# Nanobody substitutions against a Halomonas YbaY family lipoprotein

The nanobody covers a surface of strands and loops on a YbaY family lipoprotein from Halomonas, where prolines and aliphatic side chains lie among arginines and acidic residues. Every structure and binding outcome here comes from computation rather than experiment.

Target sequence: MSYPQAFVINAVKRSRLALVTLGLVALTGCAGAPQFTELDAQVEPPAGLEPSDDAELRVRLSDDSGTLAETQATPHDSGPWPVTLRFDRRTFESARSPQLSAELRQQGNLTHITPEPVIVPGPDAGPFSLPLAPRP

Starting nanobody: QVQLQESGGGLVQAGGSLRLSCAASGSISGIYSMGWYRQAPGKLRELVAAIYSDGSLKYADSVKGRFTISRDNAKNTVYLQMNSLKAEDTAVYYCNALVVDDESVDAYWGQGTQVTVSS

Folding the sequences together gives this model.
Amino acid sequence: MSYPQAFVINAVKRSRLALVTLGLVALTGCAGAPQFTELDAQVEPPAGLEPSDDAELRVRLSDDSGTLAETQATPHDSGPWPVTLRFDRRTFESARSPQLSAELRQQGNLTHITPEPVIVPGPDAGPFSLPLAPRP
Amino acid sequence: QVQLQESGGGLVQAGGSLRLSCAASGSISGIYSMGWYRQAPGKLRELVAAIYSDGSLKYADSVKGRFTISRDNAKNTVYLQMNSLKAEDTAVYYCNALVVDDESVDAYWGQGTQVTVSS
């Protein structure tokens, strides 16, 4: 079974919906076949964090122009939390300063963020460590 | 939405000093952190220093004791004082800001300013 690459349409800043959105990847070859690759990361929450039952972890690959890829997960333990982003490798050909970050939302509230973007040197790099710190 | 303007780069002899400035404008409420990254030719962009909204600071190990980050909140400007400069400090220095709101975390970057340290 072929899956289109998980390519999330940029989350609208005003959207309250936590959607796992699979972006459209043209697997039929209209603009060349996608070459999927994966970035592996471990999200490292602060010690003692107990995620709520509705916790939503969002991990994004982004560059100077916006979100390139993202994925979501529901963490159920105190971490660390492995996450894999799968996307079209050609994304790096045009990316400017690609970087990873994580966001933790609990009970509808953004509670933790990656305090510094983690620079991604290329499509085969990793695994990455994505620390979370409390949101100010 | 946030615009970052760097200044203060240039050519300096080893052992010398430079002060970089980064002024933030636009929708600047919600700035969580501002800081400096640098990228030398053929190298990855790396964190140099950051200042967070709570006043805490972070420095790369390679610049500790030589570089100082500070902020003027009235001007929404962050400074990097670079002392005892070395040839390996030669790079393009980029200002960065993280803006946090209820919907997202967004990173903003300046256009970069060149720092060249001659031996």

Numbering is sequential along each chain and follows no antibody scheme. Initially, the binder's CDR1 rests on target Ile113, Pro115 and Pro136, CDR2 meets target Glu116, and CDR3 makes backbone hydrogen bonds to target Arg60, Glu103 and Arg105. Each mutant is compared with the working design, the best one so far.

## Tyrosine 32 to glutamate and serine 104 to arginine

This mutant scores far below the starting design. Binder Tyr32 lies against target Ile113, Pro115 and Pro136, while Ser104 in CDR3 only grazes the target. The mutant cannot be placed reliably. A carboxylate probably suits that nonpolar patch poorly, although either substitution could be responsible.

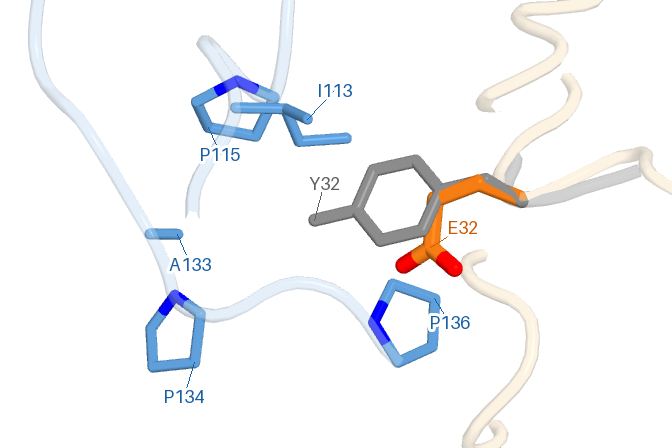
Tyrosine 32 to glutamate, overlaid on the earlier pose, with the old side chain gray, the new one orange and target residues, including Ile113, Pro115 and Pro136, blue. Dashes in these pictures mark polar contacts in a single prediction; the text goes by what most predictions agree on, which may be fewer bonds.

## Tyrosine 52 to phenylalanine

Predicted affinity decreases. Binder Tyr52 in CDR2 hydrogen-bonds to target Glu116, and with phenylalanine no dependable pose emerges. Because only the hydroxyl is removed, that bond likely helps anchor the nanobody.

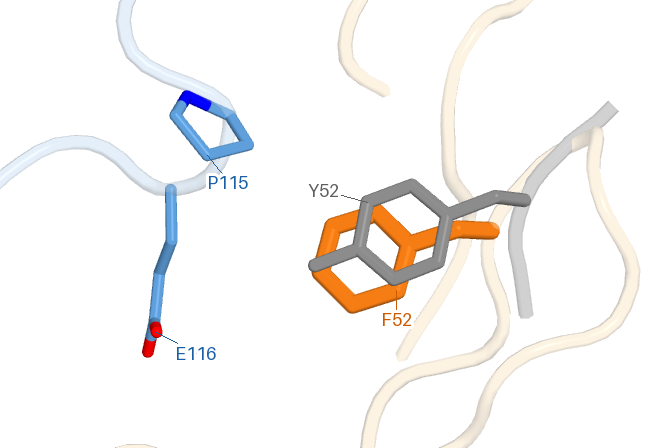
Tyrosine 52 to phenylalanine beside target Pro115 and Glu116.

## Tyrosine 52 to threonine and aspartate 101 to glycine

The pair brings a large predicted loss and an uncertain pose. Threonine is probably too short to reach target Glu116 as tyrosine does. Binder Asp101 only brushes target Leu110 and Arg135, but glycine might loosen CDR3.

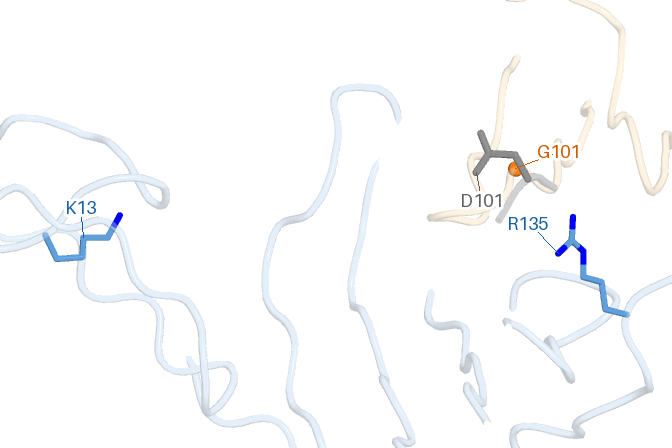
Aspartate 101 to glycine with target Lys13 and Arg135.

## Leucine 98 to lysine and aspartate 101 to threonine

Predicted affinity increases, and both substitutions enter the working design. In CDR3, Lys98 keeps leucine's contact with target Pro117 and adds a salt bridge to target Glu116. Lysine suits this spot because its hydrocarbon stem can lie against proline while its amine meets the carboxylate. Binder Thr101 remains peripheral.

Elsewhere, binder Tyr32 gains a hydrogen bond to the target Pro115 backbone, and framework Tyr37 gains one to Glu116. Binder Lys58 loses its hold on Glu116, while framework Arg45 loses a hydrogen bond to target Ser97 and approaches the like charge of target Arg96. The new salt bridge plausibly explains the gain, but neither substitution is tested alone.

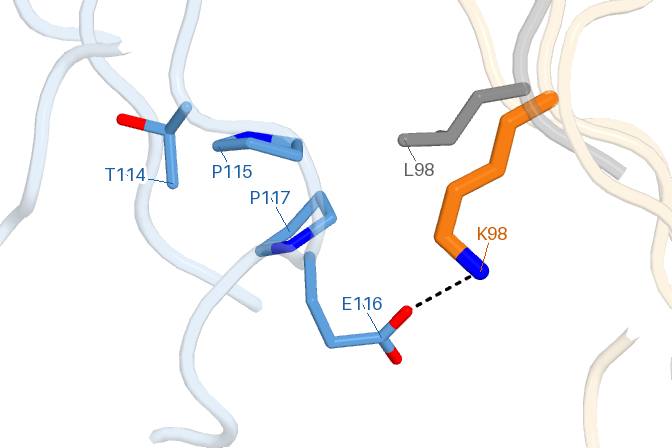
Leucine 98 to lysine near target Glu116 and Pro117.

## Alanine 107 to glutamine

A large predicted gain follows, and the substitution is carried forward. Ala107 in CDR3 has no persistent partner, whereas glutamine hydrogen-bonds to target Gln99. Its longer side chain apparently spans a gap that alanine cannot, pairing one amide with another.

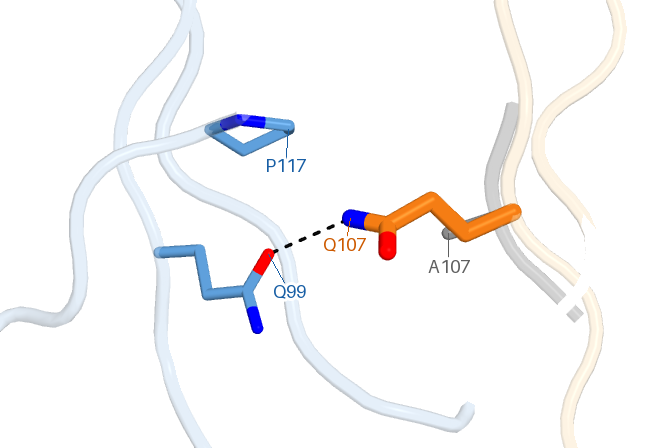
Alanine 107 to glutamine with target Gln99 and Pro117.

## Tyrosine 52 to leucine and threonine 101 to leucine

Together these are predicted to be strongly deleterious. The hydrogen bond from binder Tyr52 to target Glu116 disappears, and neither leucine settles against the target. The pose shifts, costing CDR3 its salt bridge to target Arg135 and backbone hydrogen bonds to target Arg60 and Arg105.

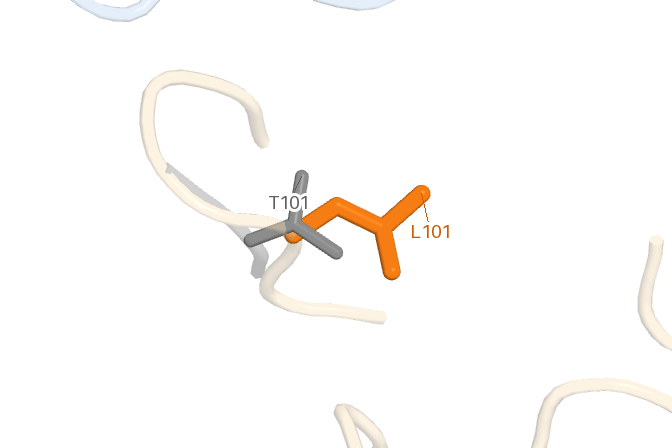
Threonine 101 to leucine, with the old binder overlaid on the new pose and no target residue near enough to draw.

## Serine 104 to asparagine and valine 105 to proline

The mutant scores below the working design. Binder Val105 rests on target Glu103 and Ile113 and bonds through its backbone to target Arg60. The mutant docks differently, with Asn104 against target Thr71 and Pro105 hardly engaged. Proline restricts the backbone and lacks an amide hydrogen, which may disrupt the original fit, though asparagine may also contribute.

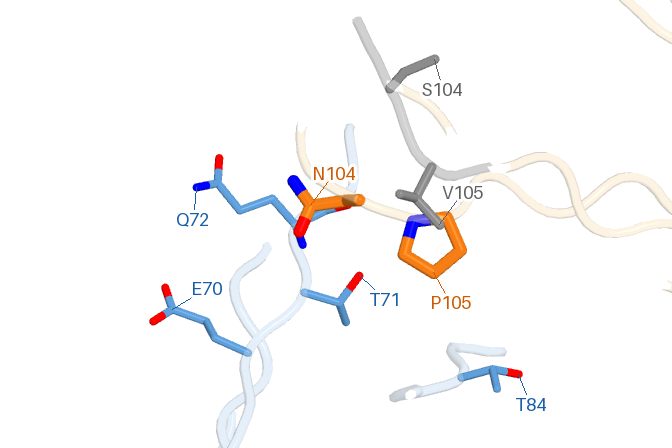
Serine 104 to asparagine and valine 105 to proline near target Thr71 and Thr84, with the old binder overlaid on the new pose.

## Tyrosine 32 to tryptophan and valine 100 to aspartate

Predicted affinity decreases sharply, and no reliable pose remains. Tryptophan lacks the hydroxyl of binder Tyr32, which probably supplies the bond to the target Pro115 backbone. Aspartate puts a charge where binder Val100 skims target Leu110, Arg135 and Pro136. This mutant does not separate the two effects.

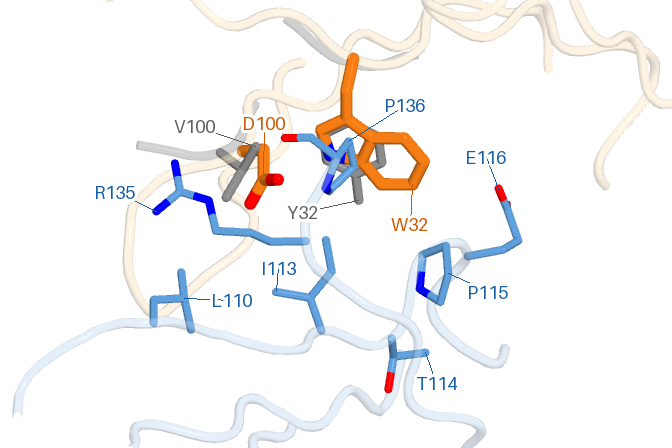
Tyrosine 32 to tryptophan and valine 100 to aspartate, overlaid on the earlier pose near target Ile113, Pro115 and Arg135.

## Tyrosine 32 to aspartate and serine 53 to proline

This combination is predicted to diminish binding greatly, and its placement is unresolved. Aspartate removes the ring that covers target Ile113, Pro115 and Pro136. Binder Ser53 has only a glancing contact with Pro136, but proline could distort CDR2.

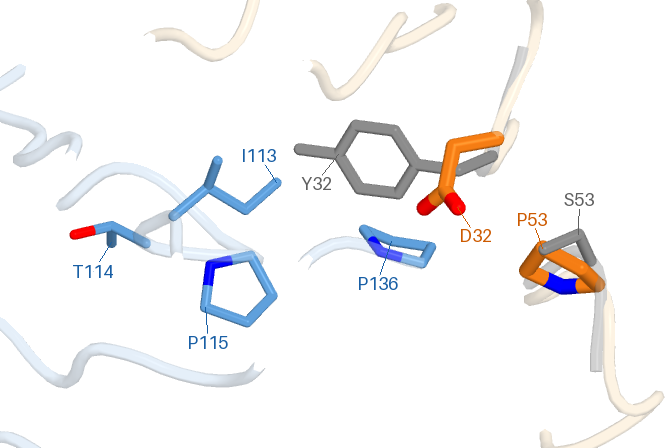
Tyrosine 32 to aspartate and serine 53 to proline, overlaid on the earlier pose near target Ile113, Pro115 and Pro136.

## Tyrosine 32 to tryptophan

Alone, this substitution gives a large predicted loss. Tryptophan still covers target Ile113, Pro115 and Pro136 but makes no hydrogen bond to the Pro115 backbone. Binder Tyr52 also loses its bond to target Glu116, and binder Glu103 its backbone bond to target Arg105. New contacts elsewhere, including framework Leu44 against target Ile119, do not compensate. The site appears to need tyrosine's size and hydroxyl as well as an aromatic surface.

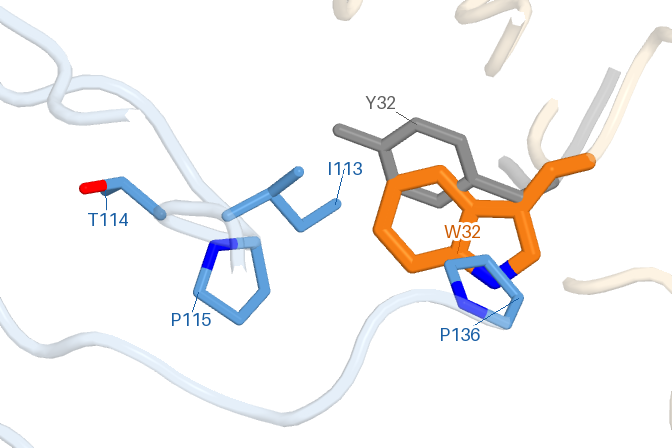
Tyrosine 32 to tryptophan with target Ile113, Pro115 and Pro136.

## Tyrosine 32 to histidine and tyrosine 52 to aspartate

The result scores far below the working design and has no well-defined pose. Histidine offers the nonpolar patch around target Pro115 a smaller, more polar ring. Aspartate replaces a hydrogen-bond donor to target Glu116 with a charge likely to repel it.

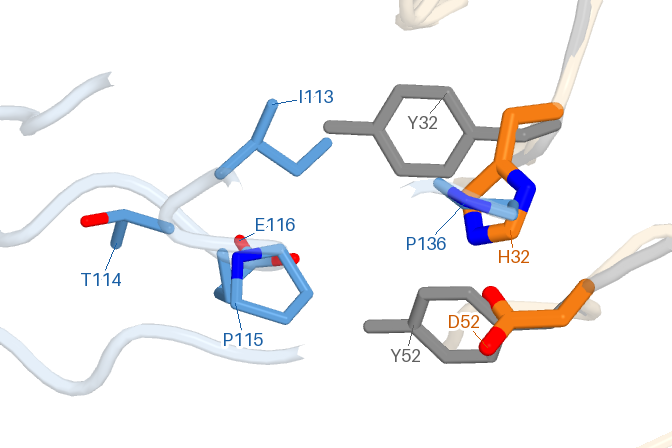
Tyrosine 32 to histidine and tyrosine 52 to aspartate, overlaid on the earlier pose near target Pro115, Glu116 and Pro136.

## Tyrosine 52 to arginine and serine 53 to threonine

A steep predicted loss results. Despite its complementary charge, binder Arg52 only grazes target Glu116, and Thr53 makes no lasting contact. Binder Lys58 regains its salt bridge to Glu116, but binder Tyr37 and Lys98 lose their polar bonds to it. Another cation here seems to rearrange the network without reinforcing it.

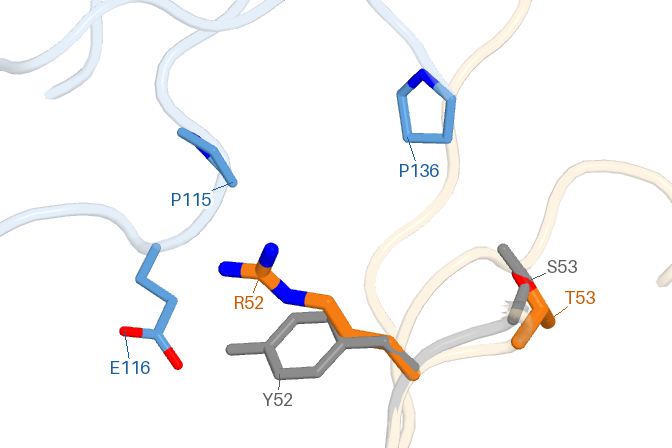
Tyrosine 52 to arginine and serine 53 to threonine with target Pro115, Glu116 and Pro136.

## Tyrosine 32 to lysine and tyrosine 52 to lysine

The two lysines are predicted to be highly deleterious, and the mutant cannot be docked with confidence. Flexible, charged chains probably reproduce neither one tyrosine's fit against target Pro115 nor the other's well-aimed bond to target Glu116.

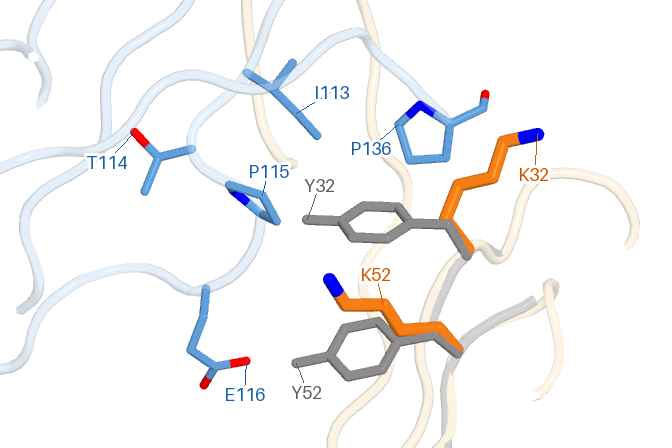
Tyrosines 32 and 52 to lysine, overlaid on the earlier pose near target Ile113, Pro115 and Glu116.

## Lysine 58 to arginine and serine 104 to glycine

This pair is predicted to boost binding, and both substitutions are kept. In CDR2, Arg58 lies against target Glu116, which Lys58 scarcely reaches in the preceding design. Binder Gly104, like serine, contacts the target only lightly, while neighboring Val105 trades packing on target Glu103 for a backbone hydrogen bond to it. Arginine's reach, glycine's backbone freedom or both may account for the gain.

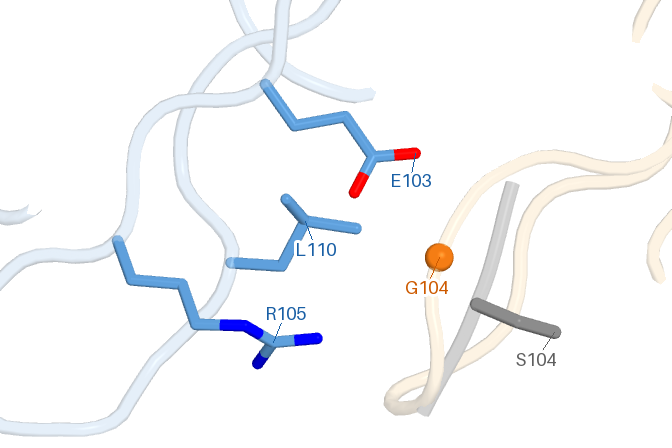
Serine 104 to glycine with target Glu103, Arg105 and Leu110.

## Serine 53 to methionine and glycine 104 to asparagine

Predicted affinity decreases. The nanobody adopts another pose, in which Met53 has no stable partner and Asn104 rests on target Gln72 and bonds to its backbone. Both mutants carrying Asn104 relocate, suggesting that it fits the original site poorly, although neither isolates it.

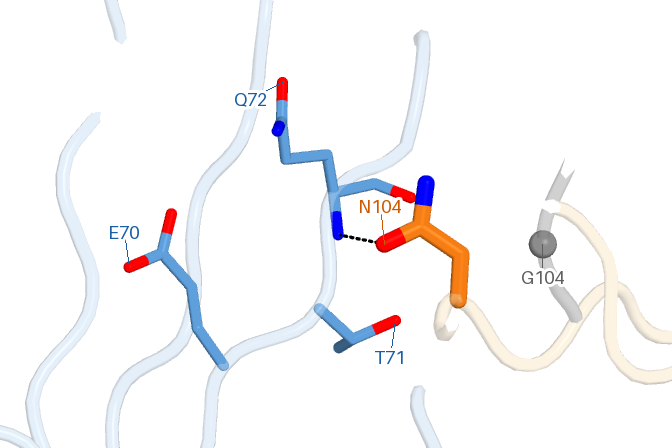
Glycine 104 to asparagine near target Glu70, Thr71 and Gln72, with the old binder overlaid on the new pose.

## Glycine 104 to methionine

This single substitution causes a large predicted loss. Glycine sits lightly by target Glu103, Arg105 and Leu110, whereas methionine lies against target Glu70, Thr71 and Gln72 in a different pose. Added bulk or reduced backbone freedom probably disfavors the original CDR3 arrangement.

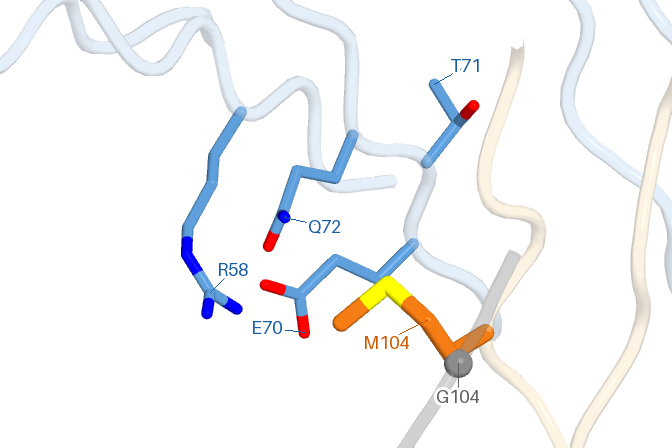
Glycine 104 to methionine near target Glu70, Thr71 and Gln72, with the old binder overlaid on the new pose.

## The final design and what the target favors

The best design scores far above the start and has a confidently modelled interface. It combines lysine 58 to arginine, leucine 98 to lysine, aspartate 101 to threonine, serine 104 to glycine and alanine 107 to glutamine.

Final sequence: QVQLQESGGGLVQAGGSLRLSCAASGSISGIYSMGWYRQAPGKLRELVAAIYSDGSLRYADSVKGRFTISRDNAKNTVYLQMNSLKAEDTAVYYCNAKVVTDEGVDQYWGQGTQVTVSS

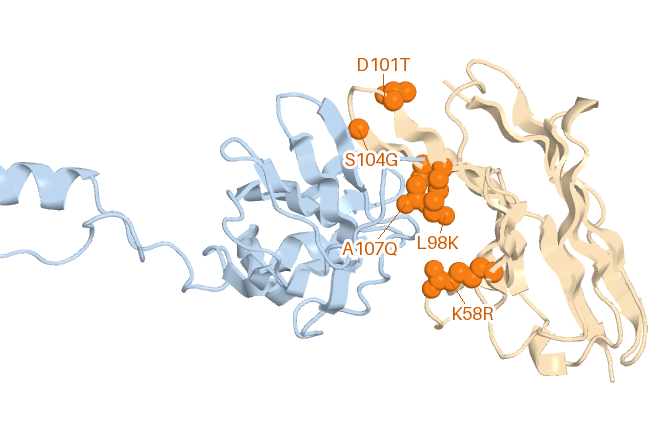
The final complex, with the target pale blue, the binder pale orange and side chains that differ from the start as orange spheres.

The predictions favor tyrosine at binder position 32, covering target Ile113, Pro115 and Pro136 while bonding to the Pro115 backbone. They also favor surrounding target Glu116 with hydrogen bonds from binder Tyr37 and Tyr52, a salt bridge from Lys98 and packing from Arg58, although the last two are introduced only alongside other substitutions. Glutamine at binder position 107, reaching target Gln99, gives the clearest individual gain.

In CDR3, the preferred arrangement keeps binder Asp102 paired with target Arg135, a small residue at position 104, and the Val105 backbone bonded to target Arg60 and Glu103. The predictions argue against replacing binder Tyr32 or Tyr52, even with another aromatic residue, against a bulky side chain at position 104 and, more tentatively, against proline at position 105.